The binder covers a mixed surface of helices and loops on mitochondrial Apoptogenic protein 1 from Pneumocystis: the N-terminal helix, the long loop that follows it, and the hydrophobic face of a later helix. The binder is a helical minibinder of 77 residues. All structures and outcomes described here are computed predictions, not laboratory measurements.

Target sequence: MKVLKKIFRGFYGPKLVPYVSKIYPVSNLRYIQYPYDITSPLSVKLHERRKDIFKKSQVFWENNNTLYFRKMEMFYNDVIKKKGVVTDDDMIEFYRDYLKSSRLEMRKHQWWWYRQIFGILIDSFKVWVNNVADHSSFFFHEYRKR

Starting binder: SKELIEKLLQLLKDQLEADEPFKSYEKNLEKVLNIVGEAYDELSPDETAKVATVAVIVMILLFFINNIKGIALMLSN

At the start, binder helix 2 lies along the target's N-terminal helix and loop, while helix 3 rests mainly on the face running from target Trp113 to Trp128. Each trial changes the best design so far, called the incumbent, and is compared with it.

Trial 1 makes L29Q/N34D in helix 2, where Leu29 rests on target Tyr12 and Asn34 grazes target Met1. In this model, the pair appears to leave the binder far better at binding, and it is carried forward. Asp34 forms a salt bridge with target Lys5, Gln29 only brushes target Trp128, and binder Ile60 loses its packing on that tryptophan. The new charge pair is a plausible cause, although neither change is tested alone.

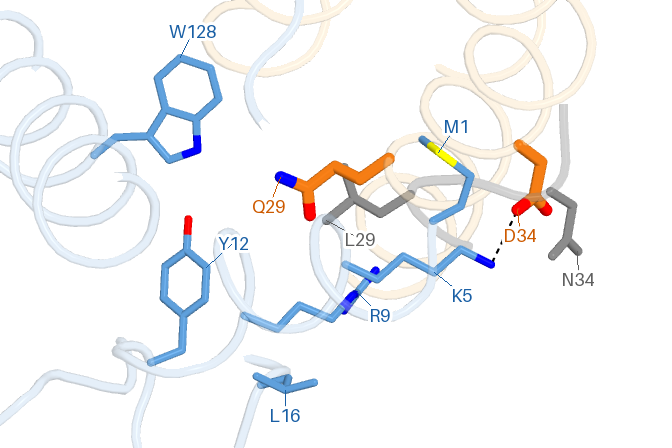
L29Q/N34D, with old side chains in gray, new ones in orange, and target residues including Met1, Lys5, Tyr12 and Trp128 in blue. In every panel, a dashed line is a polar contact in that particular model; a bond that most other predictions lack is treated as absent in the text.

Trial 2 makes E26Y/V56W. Glu26 in helix 2 lies against target Leu16, while Val56 in helix 3 has no consistent partner. In predicted binding, the advantage goes to the incumbent by a wide margin. Tyr26 packs against and hydrogen-bonds to target Lys15, and Trp56 reaches target Phe11 and Val132, but binder Met59 leaves target Phe8. The added contacts may not make up for removing an acid beside a basic patch.

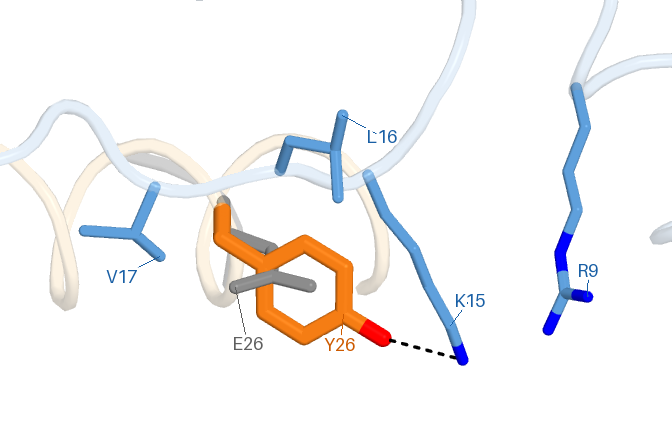
E26Y beside target Arg9, Lys15, Leu16 and Val17.

Trial 3, E26Y/L73V, again replaces the glutamate on target Leu16, and shortens a helix 3 leucine that skims target Val20, Arg30 and Ile32. With both in place, modelled binding is far weaker than for the incumbent. Tyr26 meets target Lys15, and Val73 settles against target Val20 and Ile32. These contacts do not explain the loss, though the recurring E26Y is a suspect.

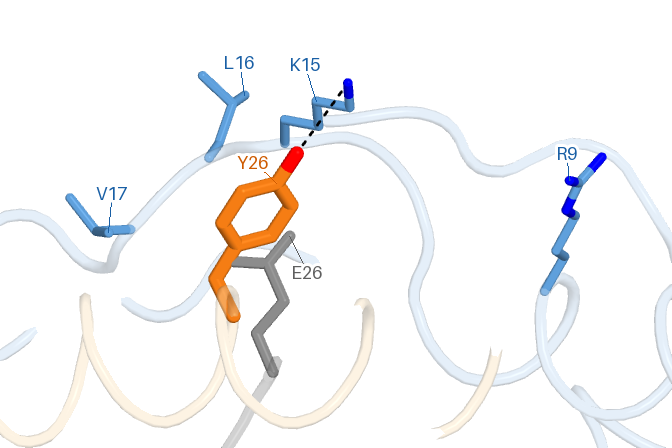
E26Y with target Arg9 and Lys15 to Val17.

Trial 4, F22S, removes a helix 2 ring nestled among target Val17, Pro18, Val20, Ile32 and Tyr34. The change is predicted to weaken the interaction greatly. The variant cannot be placed reliably on the target, probably because serine is too small and polar to fill this hydrophobic pocket.

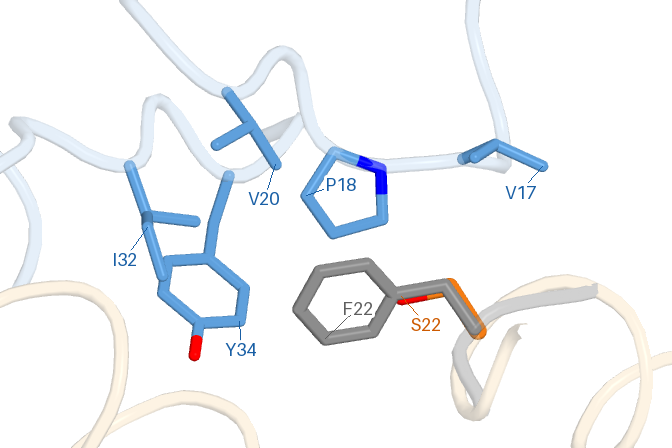
F22S, laid onto the incumbent's pose, with target Val17, Pro18, Val20, Ile32 and Tyr34.

Trial 5, F22M/F63L, changes the same pocket residue along with Phe63, which sits in helix 3 against target Ser124, Phe125 and Trp128. In the model, the pair appears to leave the binder far worse at binding. No dependable pose emerges. Both replacements are hydrophobic, suggesting that aromatic size or shape matters at one or both sites.

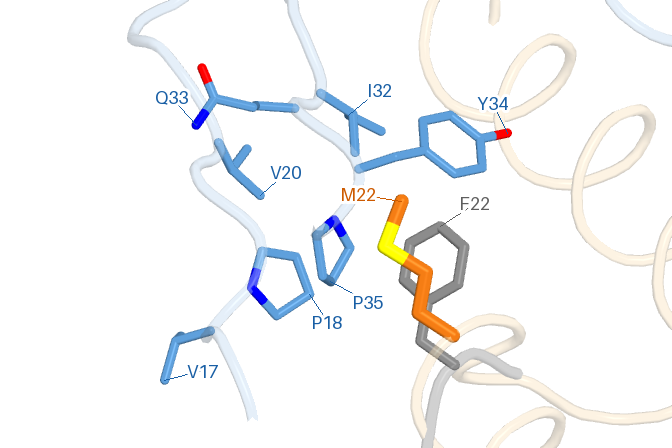
F22M among target residues including Val17, Pro18, Val20, Ile32 and Tyr34.

Trial 6, E26I, changes only the glutamate that touches target Leu16. The computed binding comparison strongly favors the incumbent, and the variant's placement is uncertain. Position 26 therefore matters in its own right, perhaps because its negative charge complements nearby target Arg9 and Lys15, which neither isoleucine nor tyrosine can do.

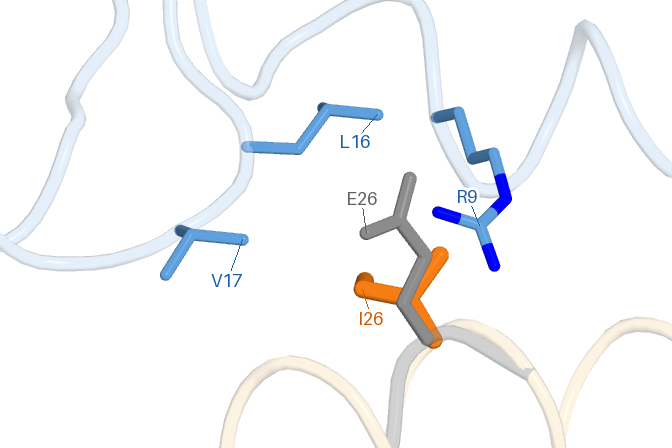
E26I, laid onto the incumbent's pose, with target Arg9, Leu16 and Val17.

Trial 7, G70V, adds a side chain where helix 3 lightly touches target Ile32 and Tyr34. With valine in place, predicted binding is far weaker than for the incumbent. The complex has no well-defined arrangement. Glycine probably allows a close approach to the target loop that a branched side chain obstructs.

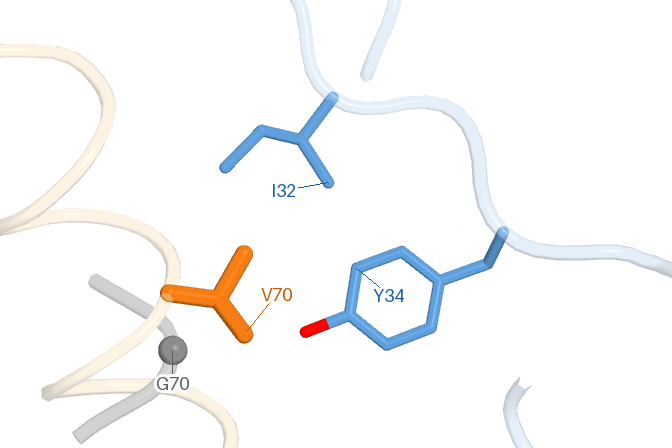
G70V facing target Ile32 and Tyr34.

Trial 8, E26L/D34Y, replaces two helix 2 acids, one on target Leu16 and the other paired with target Lys5. Together the changes sharply weaken the modelled interaction, leaving no trustworthy contacts to inspect. Loss of charge complementarity with this basic stretch of the target is a likely reason.

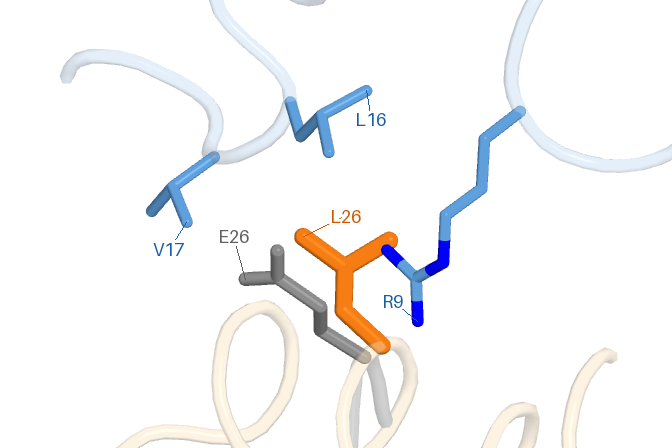
E26L, laid onto the incumbent's pose, with target Arg9, Leu16 and Val17.

Trial 9 makes F64R/I71K in helix 3, where Phe64 contacts target Phe125 and Ile71 contacts target Ile117 and Leu121. In this model, the binder appears far worse at binding and finds no clear pose. Both changes put a charge against a hydrophobic face, where shedding water would presumably be costly.

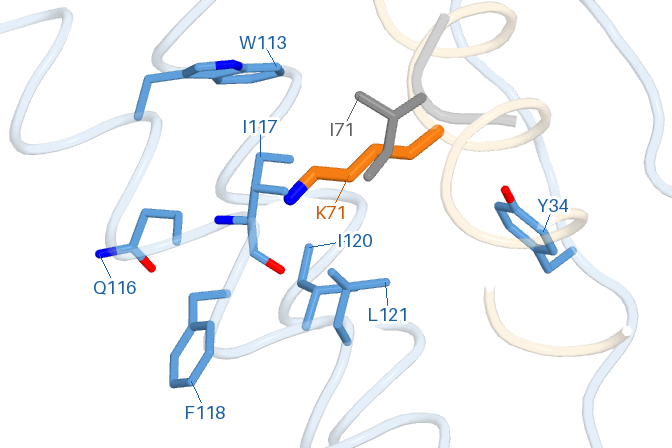
I71K, laid onto the incumbent's pose, with target residues including Trp113, Ile117 and Leu121.

Trial 10 makes A52Q/L73P in helix 3. Ala52 has no regular contact, and Leu73 lightly touches target Val20, Arg30 and Ile32. The incumbent holds a large advantage in predicted binding, and the variant's position is unresolved. Proline may distort the end of the helix, though glutamine could also contribute.

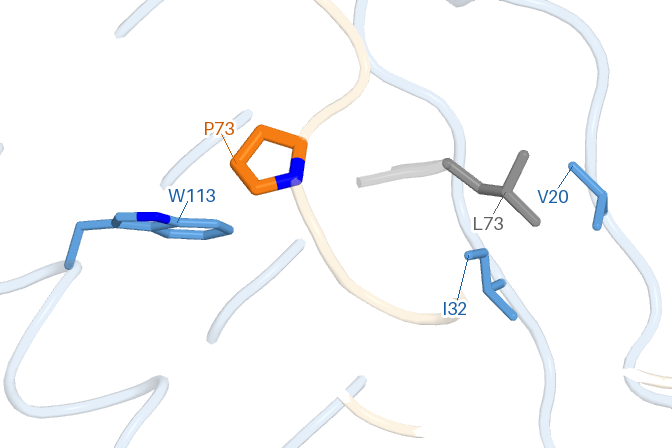
L73P, laid onto the incumbent's pose, with target Val20, Ile32 and Trp113.

Trial 11, V56W/L73D, changes a valine without a steady partner and the same lightly engaged leucine. With these in place, computed binding is far weaker than for the incumbent, with no reliable pose. Aspartate may be ill suited beside target Val20 and Ile32, or tryptophan too bulky, but neither is tested separately.

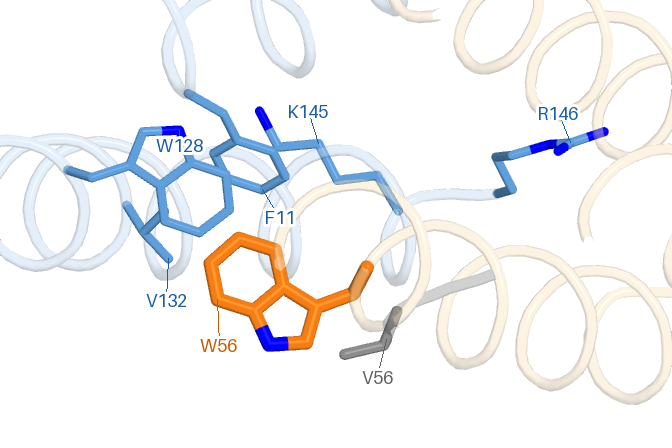
V56W with target Phe11, Trp128, Val132, Lys145 and Arg146.

Trial 12, V36W, enlarges a helix 2 residue that has no persistent target contact in the incumbent. The change leaves the predicted interaction about the same and is not kept. Trp36 does reach target Leu4, so this site seems to accommodate bulk without rewarding it.

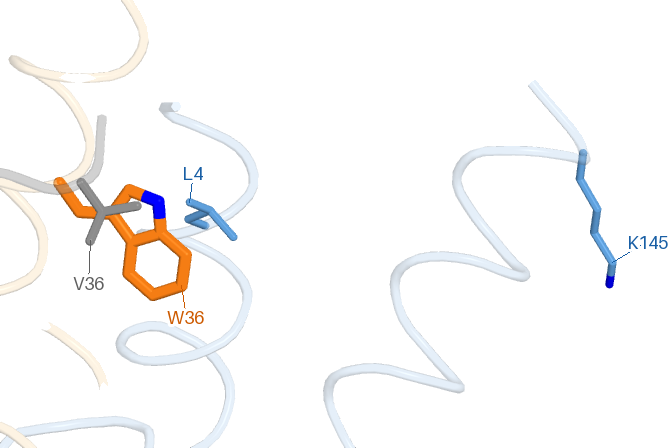
V36W near target Leu4 and Lys145.

Trial 13, Y40E, changes a tyrosine one turn farther along helix 2, also without a steady contact. In this model, it appears to leave the binder better at binding, and the variant becomes the incumbent. Glu40 lies against target Lys2 and Leu4 and hydrogen-bonds to the backbone of target Val3 and Leu4. Its carboxylate probably caps the exposed amide groups at the start of the target's helix. Binder Gln29, Val36 and Asp41 also gain packing on target Tyr12, Leu4 and Lys2 respectively, while binder Met59 loses target Phe8.

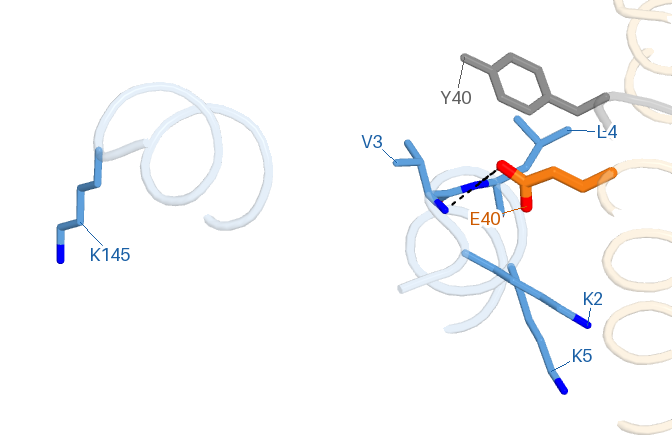
Y40E with target Lys2, Val3, Leu4, Lys5 and Lys145.

Trial 14 makes Q29T/I71F. Gln29 now rests on target Tyr12, and Ile71 on target Ile117 and Leu121. In predicted binding, the advantage lies with the incumbent. Thr29 retains its partner, and Phe71 adds target Trp113 and Ile120 to the existing contacts, so the contacts alone do not account for the decline.

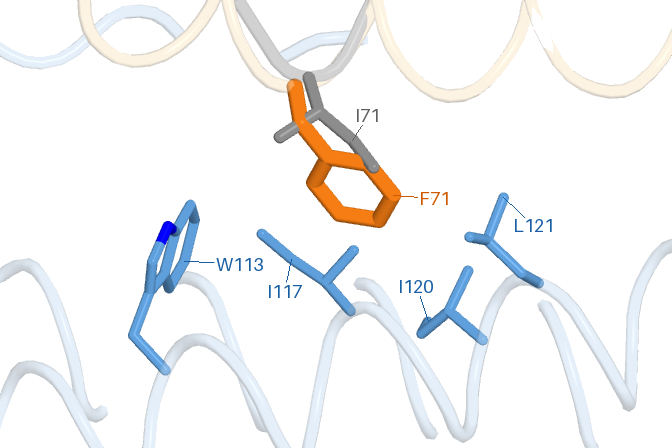
I71F against target Trp113, Ile117, Ile120 and Leu121.

Trial 15, Q29T/I71L, starts from the same two residues and contacts. With this pair in place, modelled binding is far weaker than for the incumbent. Both new side chains keep the old partners, leaving the cause unclear. Because Q29T is shared with the previous trial, leucine seems less suitable than phenylalanine at position 71 in that background.

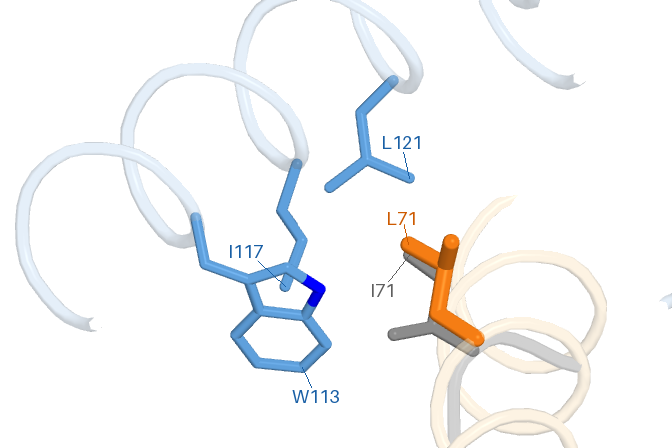
I71L against target Trp113, Ile117 and Leu121.

Trial 16 makes N67Q/L75F in helix 3, where Asn67 touches target Leu121 and Leu75 touches target Trp113. The pair is predicted to strengthen the interaction and is carried forward. Both contacts persist, while Gln67 adds a hydrogen bond to target Arg50 and Phe75 reaches target Leu29. Elsewhere, binder Glu40, Met59 and Ile71 gain packing on target Val3, Phe8 and Trp113 respectively, and binder Val56 loses target Phe11. Longer reach at either changed position could explain the gain.

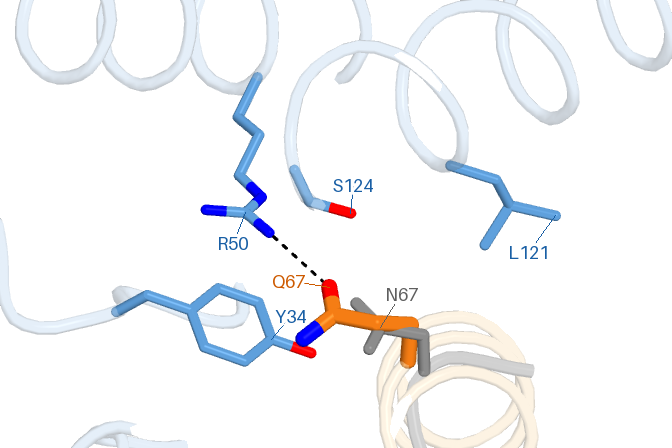
N67Q with target Tyr34, Arg50, Leu121 and Ser124.

Trial 17, E40R/I71N, replaces the glutamate bonded to the target's N-terminal backbone and the isoleucine on target Trp113 and Ile117. In the model, the binder appears far worse at binding, with no settled pose. Arginine cannot accept the capping hydrogen bonds, and asparagine offers little hydrophobic surface, so either may be responsible.

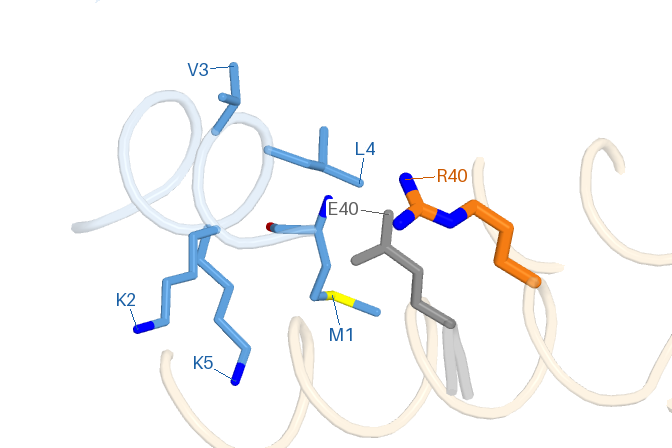
E40R beside target Met1 to Lys5.

Trial 18 makes Y25F/E30D in helix 2. Tyr25 has no stable contact, whereas Glu30 both leans on and hydrogen-bonds to target Tyr12. Computed binding favors the incumbent. Phe25 remains unengaged, Asp30 only grazes target Tyr12, and binder Glu40 and Ile71 lose packing on target Val3 and Trp113 respectively. Aspartate is probably too short for the hydrogen bond, although an effect of Y25F is not excluded.

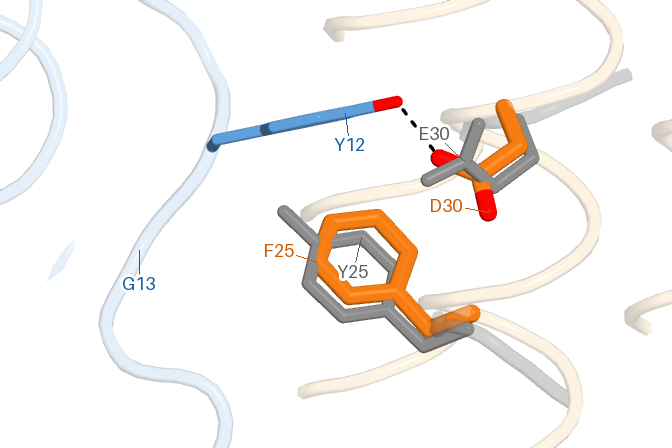
Y25F/E30D with target Tyr12 and Gly13.

Trial 19, M74Q, changes a helix 3 methionine that lies on target Phe54 and Trp113 and shares a backbone hydrogen bond with target Arg30. With glutamine in place, predicted binding is about the same, and the incumbent stays. Gln74 keeps that bond, adds another to the same target backbone, and contacts target Ile32 and Phe54. Binder Asn77 gains contacts with target Ile23 and Arg30, but binder Leu33, Met59 and Ile68 each lose one, so gains and losses may cancel.

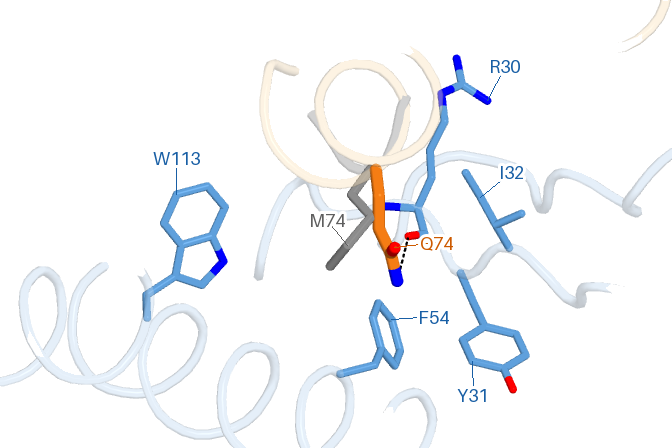
M74Q with target Arg30, Tyr31, Ile32, Phe54 and Trp113.

The best design overall comes from trial 16 and carries L29Q/N34D/Y40E/N67Q/L75F. Its interface is confidently modelled, and it is predicted to bind far better than the start.

Final binder: SKELIEKLLQLLKDQLEADEPFKSYEKNQEKVLDIVGEAEDELSPDETAKVATVAVIVMILLFFINQIKGIALMFSN

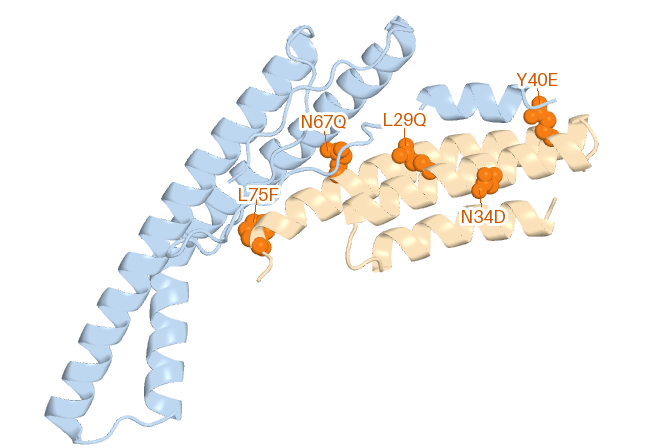
The final complex, with the target in pale blue, the binder in pale orange, and side chains that differ from the start as orange spheres.

The predictions favor acidic side chains along helix 2, facing the target's basic N-terminal region: Glu40 at the backbone of target Val3 and Leu4, Asp34 paired with target Lys5, Glu30 reaching target Tyr12, and Glu26 beside target Lys15. The rest of the interface is largely hydrophobic. Binder Phe22 fills the loop pocket, and binder Leu33, Val36 and Met59 gather around target Phe8. Binder Phe63, Phe64, Ile71 and Phe75 cover the target's hydrophobic helix, with Gln67 supplying a hydrogen bond to target Arg50 and Gly70 leaving room for the target loop.

Single changes argue against serine at binder position 22, isoleucine at 26 and valine at 70. Paired changes caution, less directly, against charged or polar residues at 64, 71 and 73, proline in helix 3, and a positive charge at 40. Positions 36 and 74 each tolerate the one substitution tried, but added contacts alone do not ensure better predicted binding.